# A nanobody against dihydrodipicolinate reductase

The target is a protein from Alphaproteobacteria annotated as dihydrodipicolinate reductase, possibly a single domain of it. The binding site combines strands rich in aromatic side chains with neighbouring loops.

Target sequence: MHLRLTAAALLFALPAFAQDLATGEAITAAISGNTVQGSMVASGAYTEFYAEDGTIKGDGYTGTWKVEGDTMCFDYGEGANCWGVRINGDQVAWIKDGAEDGTGTLVKGNPNNF

Starting nanobody: EVQLVESGGGLVQPGGSLTLSCAASGFIFRILEMAWYRQAPGKKRELVAGVDDDGITRYMDSVKGRFTISRDNAKNSVYLQMNSLRAEDTAVYYCAALVVIGPFLLKLYWGQGTLVTVSS

Computed backbone of the complex, before any changes:
Amino acid sequence: MHLRLTAAALLFALPAFAQDLATGEAITAAISGNTVQGSMVASGAYTEFYAEDGTIKGDGYTGTWKVEGDTMCFDYGEGANCWGVRINGDQVAWIKDGAEDGTGTLVKGNPNNF
Amino acid sequence: EVQLVESGGGLVQPGGSLTLSCAASGFIFRILEMAWYRQAPGKKRELVAGVDDDGITRYMDSVKGRFTISRDNAKNSVYLQMNSLRAEDTAVYYCAALVVIGPFLLKLYWGQGTLVTVSS
């Protein structure tokens, strides 16, 4: 009597774009007046407060943010740089050219008092 | 505005030594890497040595054992100690820095260059 237990647990590697990118309205609702704490692949860890007036406030620095179409744009005085945004609960992913360039966790308000 | 200012170039005899210095000024969130490049007449600019923010160094093959790169993070400065200089080391040397302006912007900055001439 041969027991044939061939359970192939196929781990499907979900692509970084399995969830749709957020609309500009969803980006504004999640980001405006709130903080994101995360990491960019290229630049490392960050924590930024995105004020309702379009100001970025960080630890010892400032910038501006805006939503253009379905992207979020960042400007630290040297021109705007824009990403698509994937939002899942309190998790954000920064998407450019199909690649995930960074991540973050949404935190309500300005808990770091930047 | 971030600026890189090099110093230390000059005329030396073969077998001699020079130290190049480069200081970055302006508002800087973080410097990921500082490096020295060089460009001899009629040649492409080439990496000589680099050092990242963890202190990991890299060198082109022809300078290994003769050149030493070092970095002072408190001064946002990089140094190139050049020993046993040869005529083929003659070039304009450029400081380069990969700078985080903000978390969503990296920018590569270059100095103006400093001339090193190795000649009898």

On the target, the strands supply Met40, Ser43, Tyr46, Glu48, Tyr61, Phe74, Asn81, Trp83 and Trp94, and the loops add Ala42, Tyr76 and Glu78. The nanobody reaches them mainly through its CDR1 and CDR3 loops. Numbering is sequential along each chain, not by an antibody scheme.

Every structure and change in binding described here is predicted, not measured. Each mutant is made by editing the nanobody in the best design so far, and is compared with that design.

## The aromatic pocket and its flanks

Problem: In the binder's CDR3, Phe104 lies in a target pocket formed by Met40, Tyr46, Glu48, Phe74, Tyr76, Trp83 and Trp94, its backbone hydrogen-bonded to Asn81. Binder Lys107 forms a salt bridge with Glu78. What does F104I/K107R do?

Solution: The predicted loss is large, and the mutant cannot be placed reliably on the target. Isoleucine may fill the pocket less well than a flat ring, but this pairing cannot separate the edits.

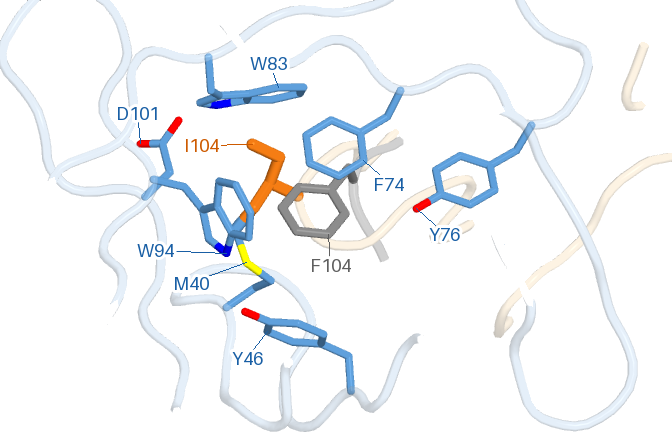
F104I, with the old side chain gray, the new one orange and target residues, including Met40, Tyr46 and Trp83, blue. Only one of the repeated predictions is pictured each time, with dashes for its possible hydrogen bonds; the text follows the consensus of the predictions, so the two can differ.

Problem: Binder Arg30, in CDR1, hydrogen-bonds to the backbone of target Ser43. How does R30D/F104L fare, reversing that charge and putting leucine in the pocket?

Solution: It is predicted to bind far more weakly, with no dependable model of the complex. Aspartate cannot donate arginine's hydrogen bond and leucine is smaller than phenylalanine, so either could be responsible.

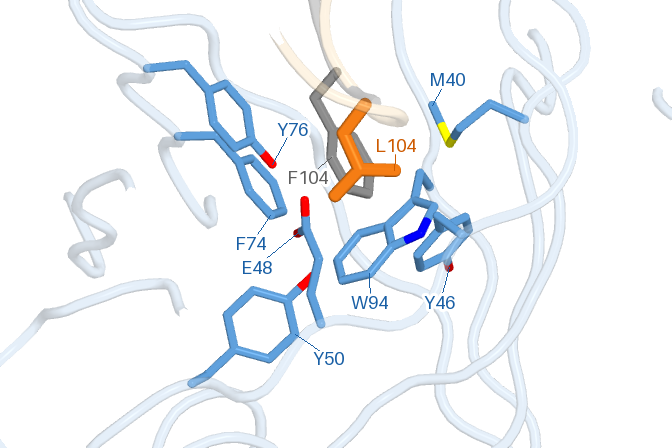
F104L among target Met40, Tyr46, Phe74, Tyr76 and Trp94.

Problem: Leu106 in CDR3 rests against target Ala42. What follows from shortening it with L106V?

Solution: Predicted affinity increases, and the edit is carried forward. Val106 still meets Ala42, while the backbone of binder Val2 gains a hydrogen bond to Glu78. A compact side chain may let the nanobody settle more comfortably.

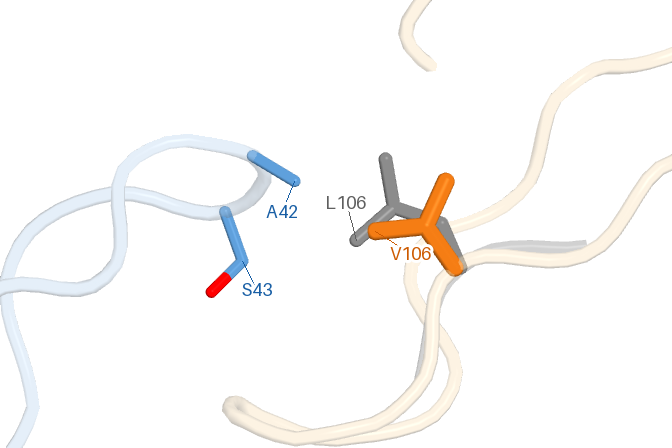
L106V beside target Ala42 and Ser43.

## CDR3 along the Glu78 loop

Problem: Binder Ile101 leans on target Glu78, while binder Leu105 only grazes Tyr76, Glu78, Gly79 and Asn81. What is the effect of I101L/L105D?

Solution: The pair is expected to enhance affinity, and both edits stay. Leu101 keeps the Glu78 contact, and Asp105 lies against Tyr76 and hydrogen-bonds to Asn81. Binder Phe27 loses its contact with Tyr61, and Lys107 its salt bridge. A small polar group plausibly suits this rim, though neither edit is tested alone.

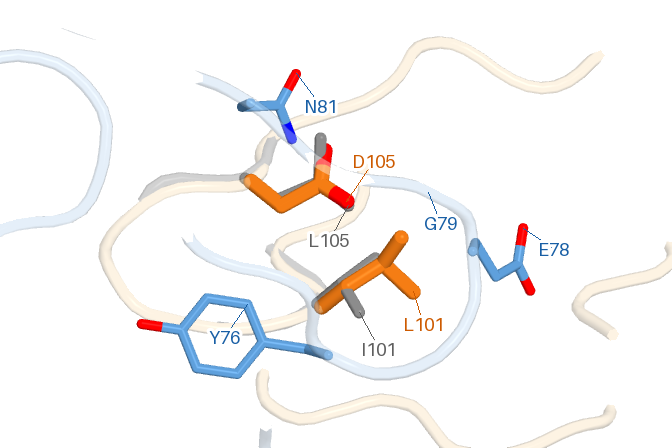
I101L/L105D with target Tyr76, Glu78, Gly79 and Asn81.

Problem: Glu33 in CDR1 has no lasting target contact, and binder Lys107 now just brushes Glu78 and Asn81. Does E33D/K107R change anything?

Solution: Predicted affinity is about the same, so the mutant is set aside. Asp33 stays clear of the target. Arg107 lies against Glu78 and hydrogen-bonds to its backbone, perhaps repaying only the cost of ordering a flexible side chain.

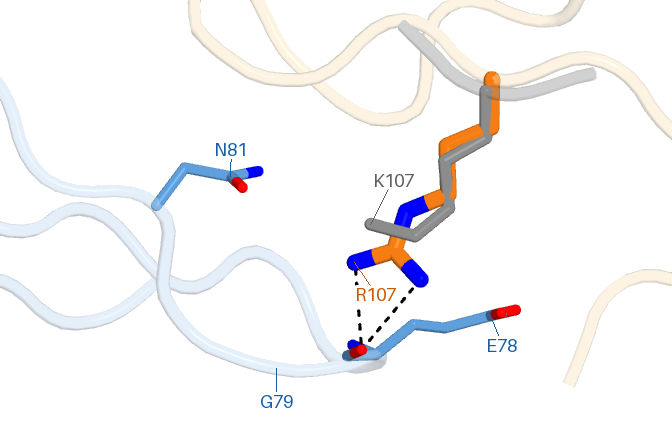
K107R near target Glu78, Gly79 and Asn81.

Problem: E33D/F104I shortens the same noncontacting glutamate and replaces the binder's ring in the aromatic pocket. What happens?

Solution: This mutant is expected to reduce affinity. Asp33 again touches nothing on the target. Ile104 reaches the same six hydrophobic residues, but its backbone bond moves from Asn81 to Tyr76. Binder Pro103 loses Glu48, although some contacts appear elsewhere. The likely fault is isoleucine's short, branched shape: having the same neighbours need not mean fitting them equally well.

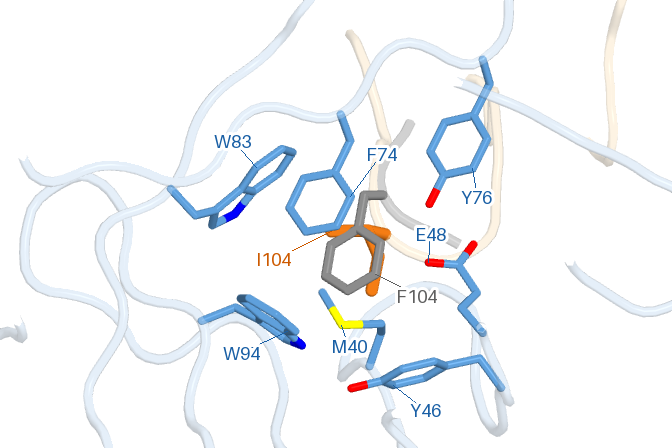
F104I among target Met40, Tyr46, Phe74, Tyr76, Trp83 and Trp94.

Problem: In CDR3, Gly102 makes only glancing contact with target Ser43 and Tyr76, and Tyr109 hydrogen-bonds to Glu78. How does G102E/Y109R compare?

Solution: Predicted affinity decreases sharply, and no trustworthy binding arrangement emerges. The loop may need glycine's small size or backbone freedom, but losing the tyrosine could also matter.

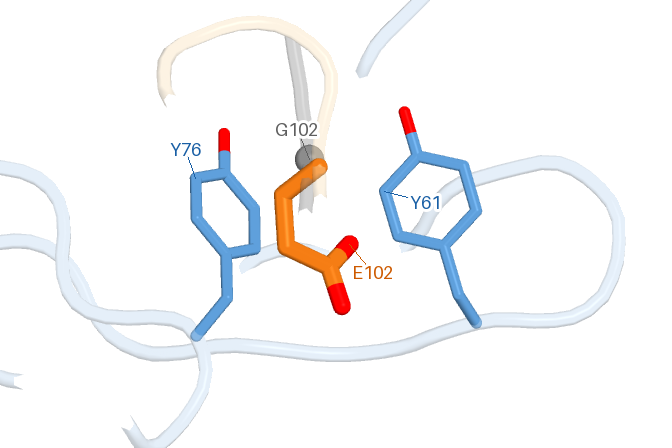
G102E beside target Tyr61 and Tyr76.

Problem: Binder Asp105 contacts Tyr76 and bonds to Asn81, while its neighbour Val106 now covers Ala42 and Ser43. What does D105Y/V106A bring?

Solution: It brings a large predicted loss, with the complex too uncertain to read contacts from. Tyrosine may crowd the rim, and alanine may be too short to cover its patch.

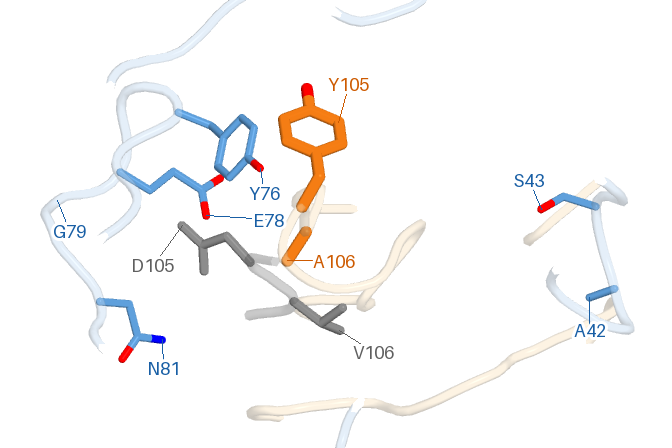
D105Y/V106A with target Ala42, Ser43, Tyr76 and Asn81.

## The Tyr61 patch and the CDR3 tip

Problem: Phe29 in CDR1 sits against target Tyr61, and binder Glu33 remains without a partner. How does F29L/E33D fare?

Solution: It is predicted to bind more tightly and becomes the best design so far. Leu29 retains Tyr61, Asp33 makes no steady contact, and binder Lys107 settles onto Glu78. Leucine may fit the patch better, but the contacts do not clearly explain the gain or assign it to either edit.

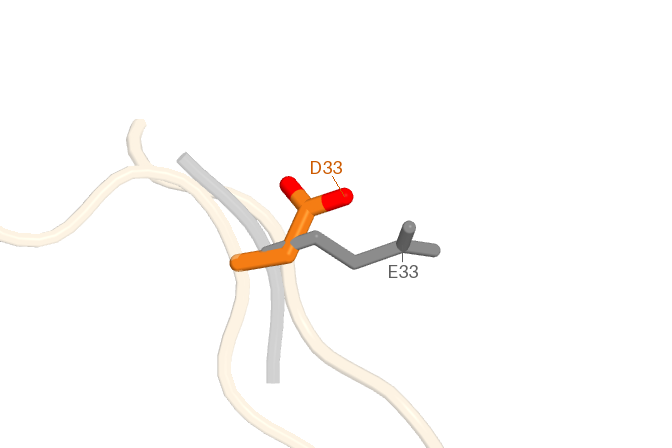
E33D, with no target residue close enough to be drawn.

Problem: With binder Lys107 now resting on Glu78, what does K107R do alone?

Solution: Predicted binding is essentially unchanged, and lysine stays. Arg107 keeps the Glu78 contact and bonds to its backbone, and binder Tyr109 also bonds to Glu78, but Phe104 loses its backbone bond to Asn81. These changes may cancel.

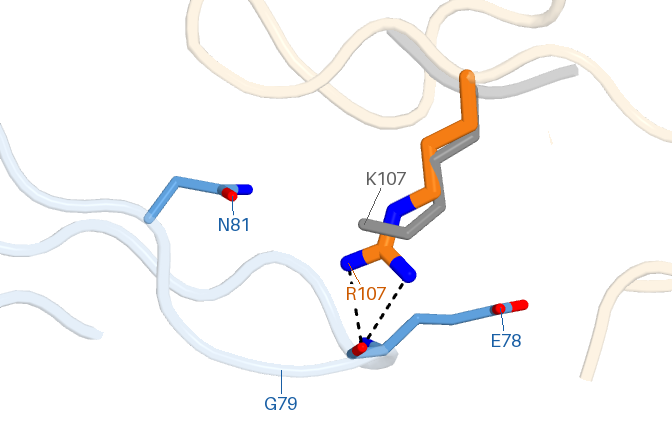
K107R alongside target Glu78, Gly79 and Asn81.

Problem: Binder Phe104 touches Met40 and five aromatic residues of the target, its backbone bonded to Asn81. What is the result of F104M?

Solution: Predicted affinity holds about level, and phenylalanine is retained. Met104 keeps all six neighbours and makes backbone bonds to both Tyr76 and Asn81. Its long, flexible side chain probably moulds to the pocket, which suggests that a ring is not essential.

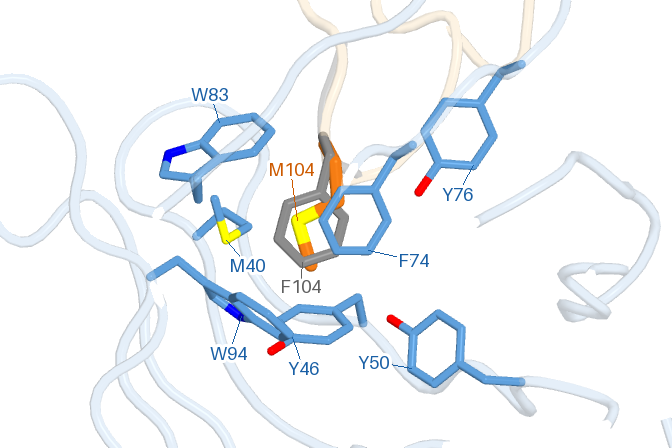
F104M surrounded by target Met40, Tyr46, Phe74, Tyr76, Trp83 and Trp94.

Problem: Binder Leu29 contacts Tyr61, and binder Asp105 engages Tyr76 and Asn81. What follows from L29D/D105S?

Solution: The pair is expected to hurt binding badly. Ser105 preserves both of aspartate's contacts, whereas Asp29 loses hold of the target and binder Lys107 leaves Glu78. Replacing a hydrophobic contact with a charge at 29 is the likelier cause, although it is not isolated.

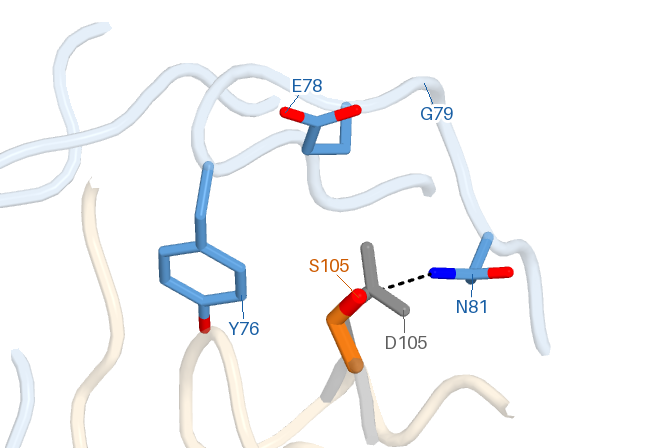
D105S near target Tyr76, Glu78, Gly79 and Asn81.

Problem: F104W enlarges the binder ring that lies among Met40 and the target's aromatics. How does the pocket respond?

Solution: The mutant is predicted to bind much more weakly. Trp104 touches the same residues plus Glu48, but its backbone bond to Asn81 is gone and binder Asp105 comes off Tyr76. Despite new hydrogen bonds to Glu78 elsewhere, the bulky, rigid ring probably unseats the loop tip.

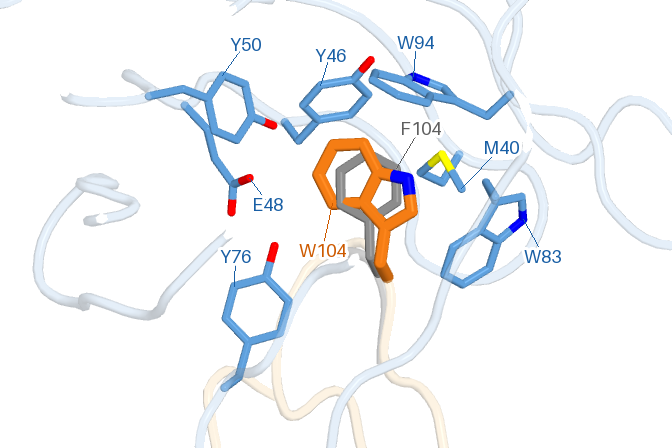
F104W among target Met40, Tyr46, Glu48, Tyr76, Trp83 and Trp94.

## Around Ala42 and Ser43

Problem: The binder's Leu29 and Leu101 lie against Tyr61 and Glu78, respectively. What does L29V/L101Y do?

Solution: Predicted affinity decreases greatly. Tyr101 still meets Glu78, but Val29 has no stable contact. Binder Arg30 and Val100 both lose Ser43, and Val2 loses its bond to Glu78. Valine may be too short to reach Tyr61, or the added tyrosine may shift the nanobody.

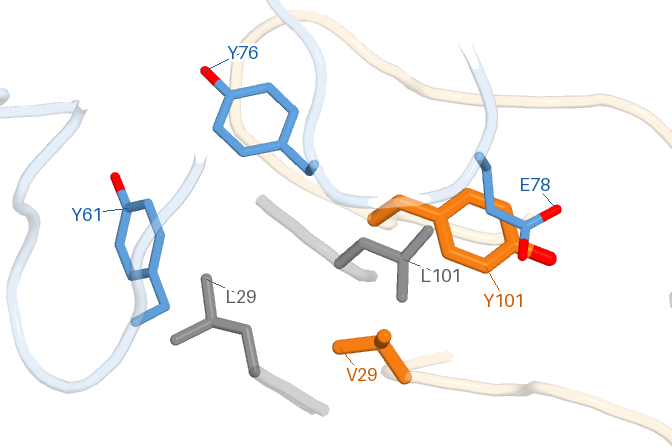
L29V/L101Y with target Tyr61, Tyr76 and Glu78.

Problem: L101D/F104L replaces the binder's leucine on Glu78 and its phenylalanine in the pocket. How does it compare?

Solution: A large predicted loss results. Binder Asp101 remains against Glu78, where like charges may repel. Leu104 gains a backbone bond to Trp83 but misses Tyr46 and Tyr76, suggesting an underfilled pocket. Binder Val106 also loses Ser43, and Lys107 loses Glu78. Either edit could account for the outcome.

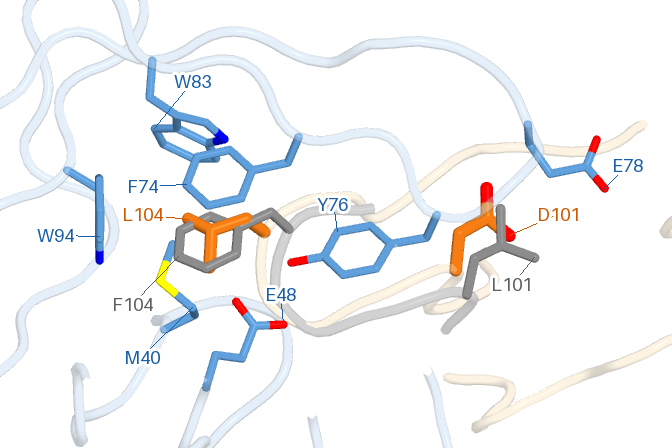
L101D/F104L with target Met40, Phe74, Tyr76, Glu78, Trp83 and Trp94.

Problem: Binder Arg30 donates a hydrogen bond to the backbone of Ser43. What happens with R30K?

Solution: There is little predicted change, and arginine stays. Lys30 makes the same bond, so either long, positive donor seems to serve. At Glu78, a bond from binder Tyr109 appears as the Lys107 contact goes.

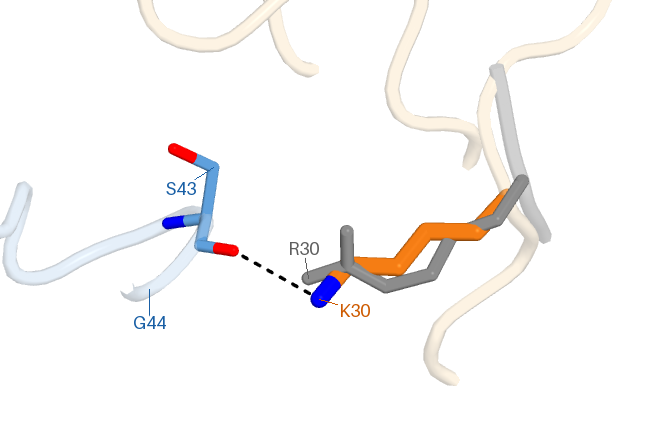
R30K beside target Ser43 and Gly44.

Problem: Leu32 in CDR1 only skims target Ala42. Does L32I matter?

Solution: The edit is predicted to be neutral and is not kept. Ile32 is just as marginal a contact, which probably leaves its shape little to influence.

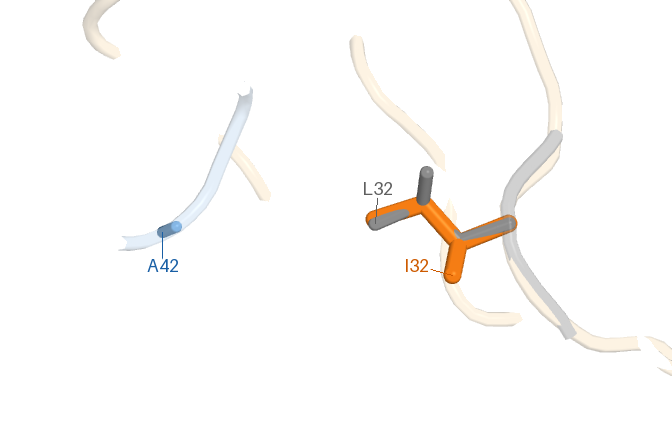
L32I near target Ala42.

## The whole interface

The best design overall carries F29L/E33D/I101L/L105D/L106V and is predicted to bind far more tightly than the starting nanobody, with a confidently modelled interface.

Final nanobody: EVQLVESGGGLVQPGGSLTLSCAASGFILRILDMAWYRQAPGKKRELVAGVDDDGITRYMDSVKGRFTISRDNAKNSVYLQMNSLRAEDTAVYYCAALVVLGPFDVKLYWGQGTLVTVSS

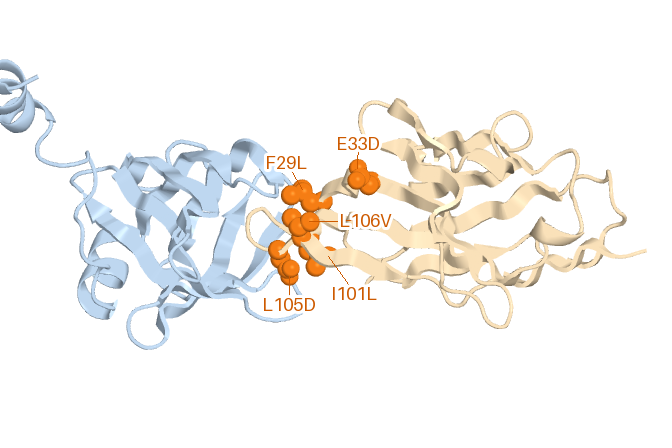
The final complex, with the target pale blue, the binder pale orange and side chains that differ from the start as orange spheres.

The predictions favor an interface centred on the binder's CDR3 tip. Pro103 lies against target Tyr46, Glu48, Tyr61 and Tyr76 and bonds through its backbone to Ser43. Position 104 fills the aromatic pocket with phenylalanine or methionine. Tryptophan is disfavored there, as is every mutant carrying isoleucine or leucine, though those always include a second edit.

Around this core, the favored binder has leucine at 29 against Tyr61, arginine or lysine at 30 for the Ser43 backbone, leucine at 101 beside Glu78, aspartate at 105 for Asn81, and valine at 106 over Ala42. Position 107 accepts lysine or arginine. Paired edits suggest, less firmly, keeping Gly102 and Tyr109 and avoiding aspartate at 29, 30 or 101, tyrosine at 101 or 105, and further shortening at 29 or 106. Throughout, predicted affinity appears to depend more on how well side chains fit than on added contacts.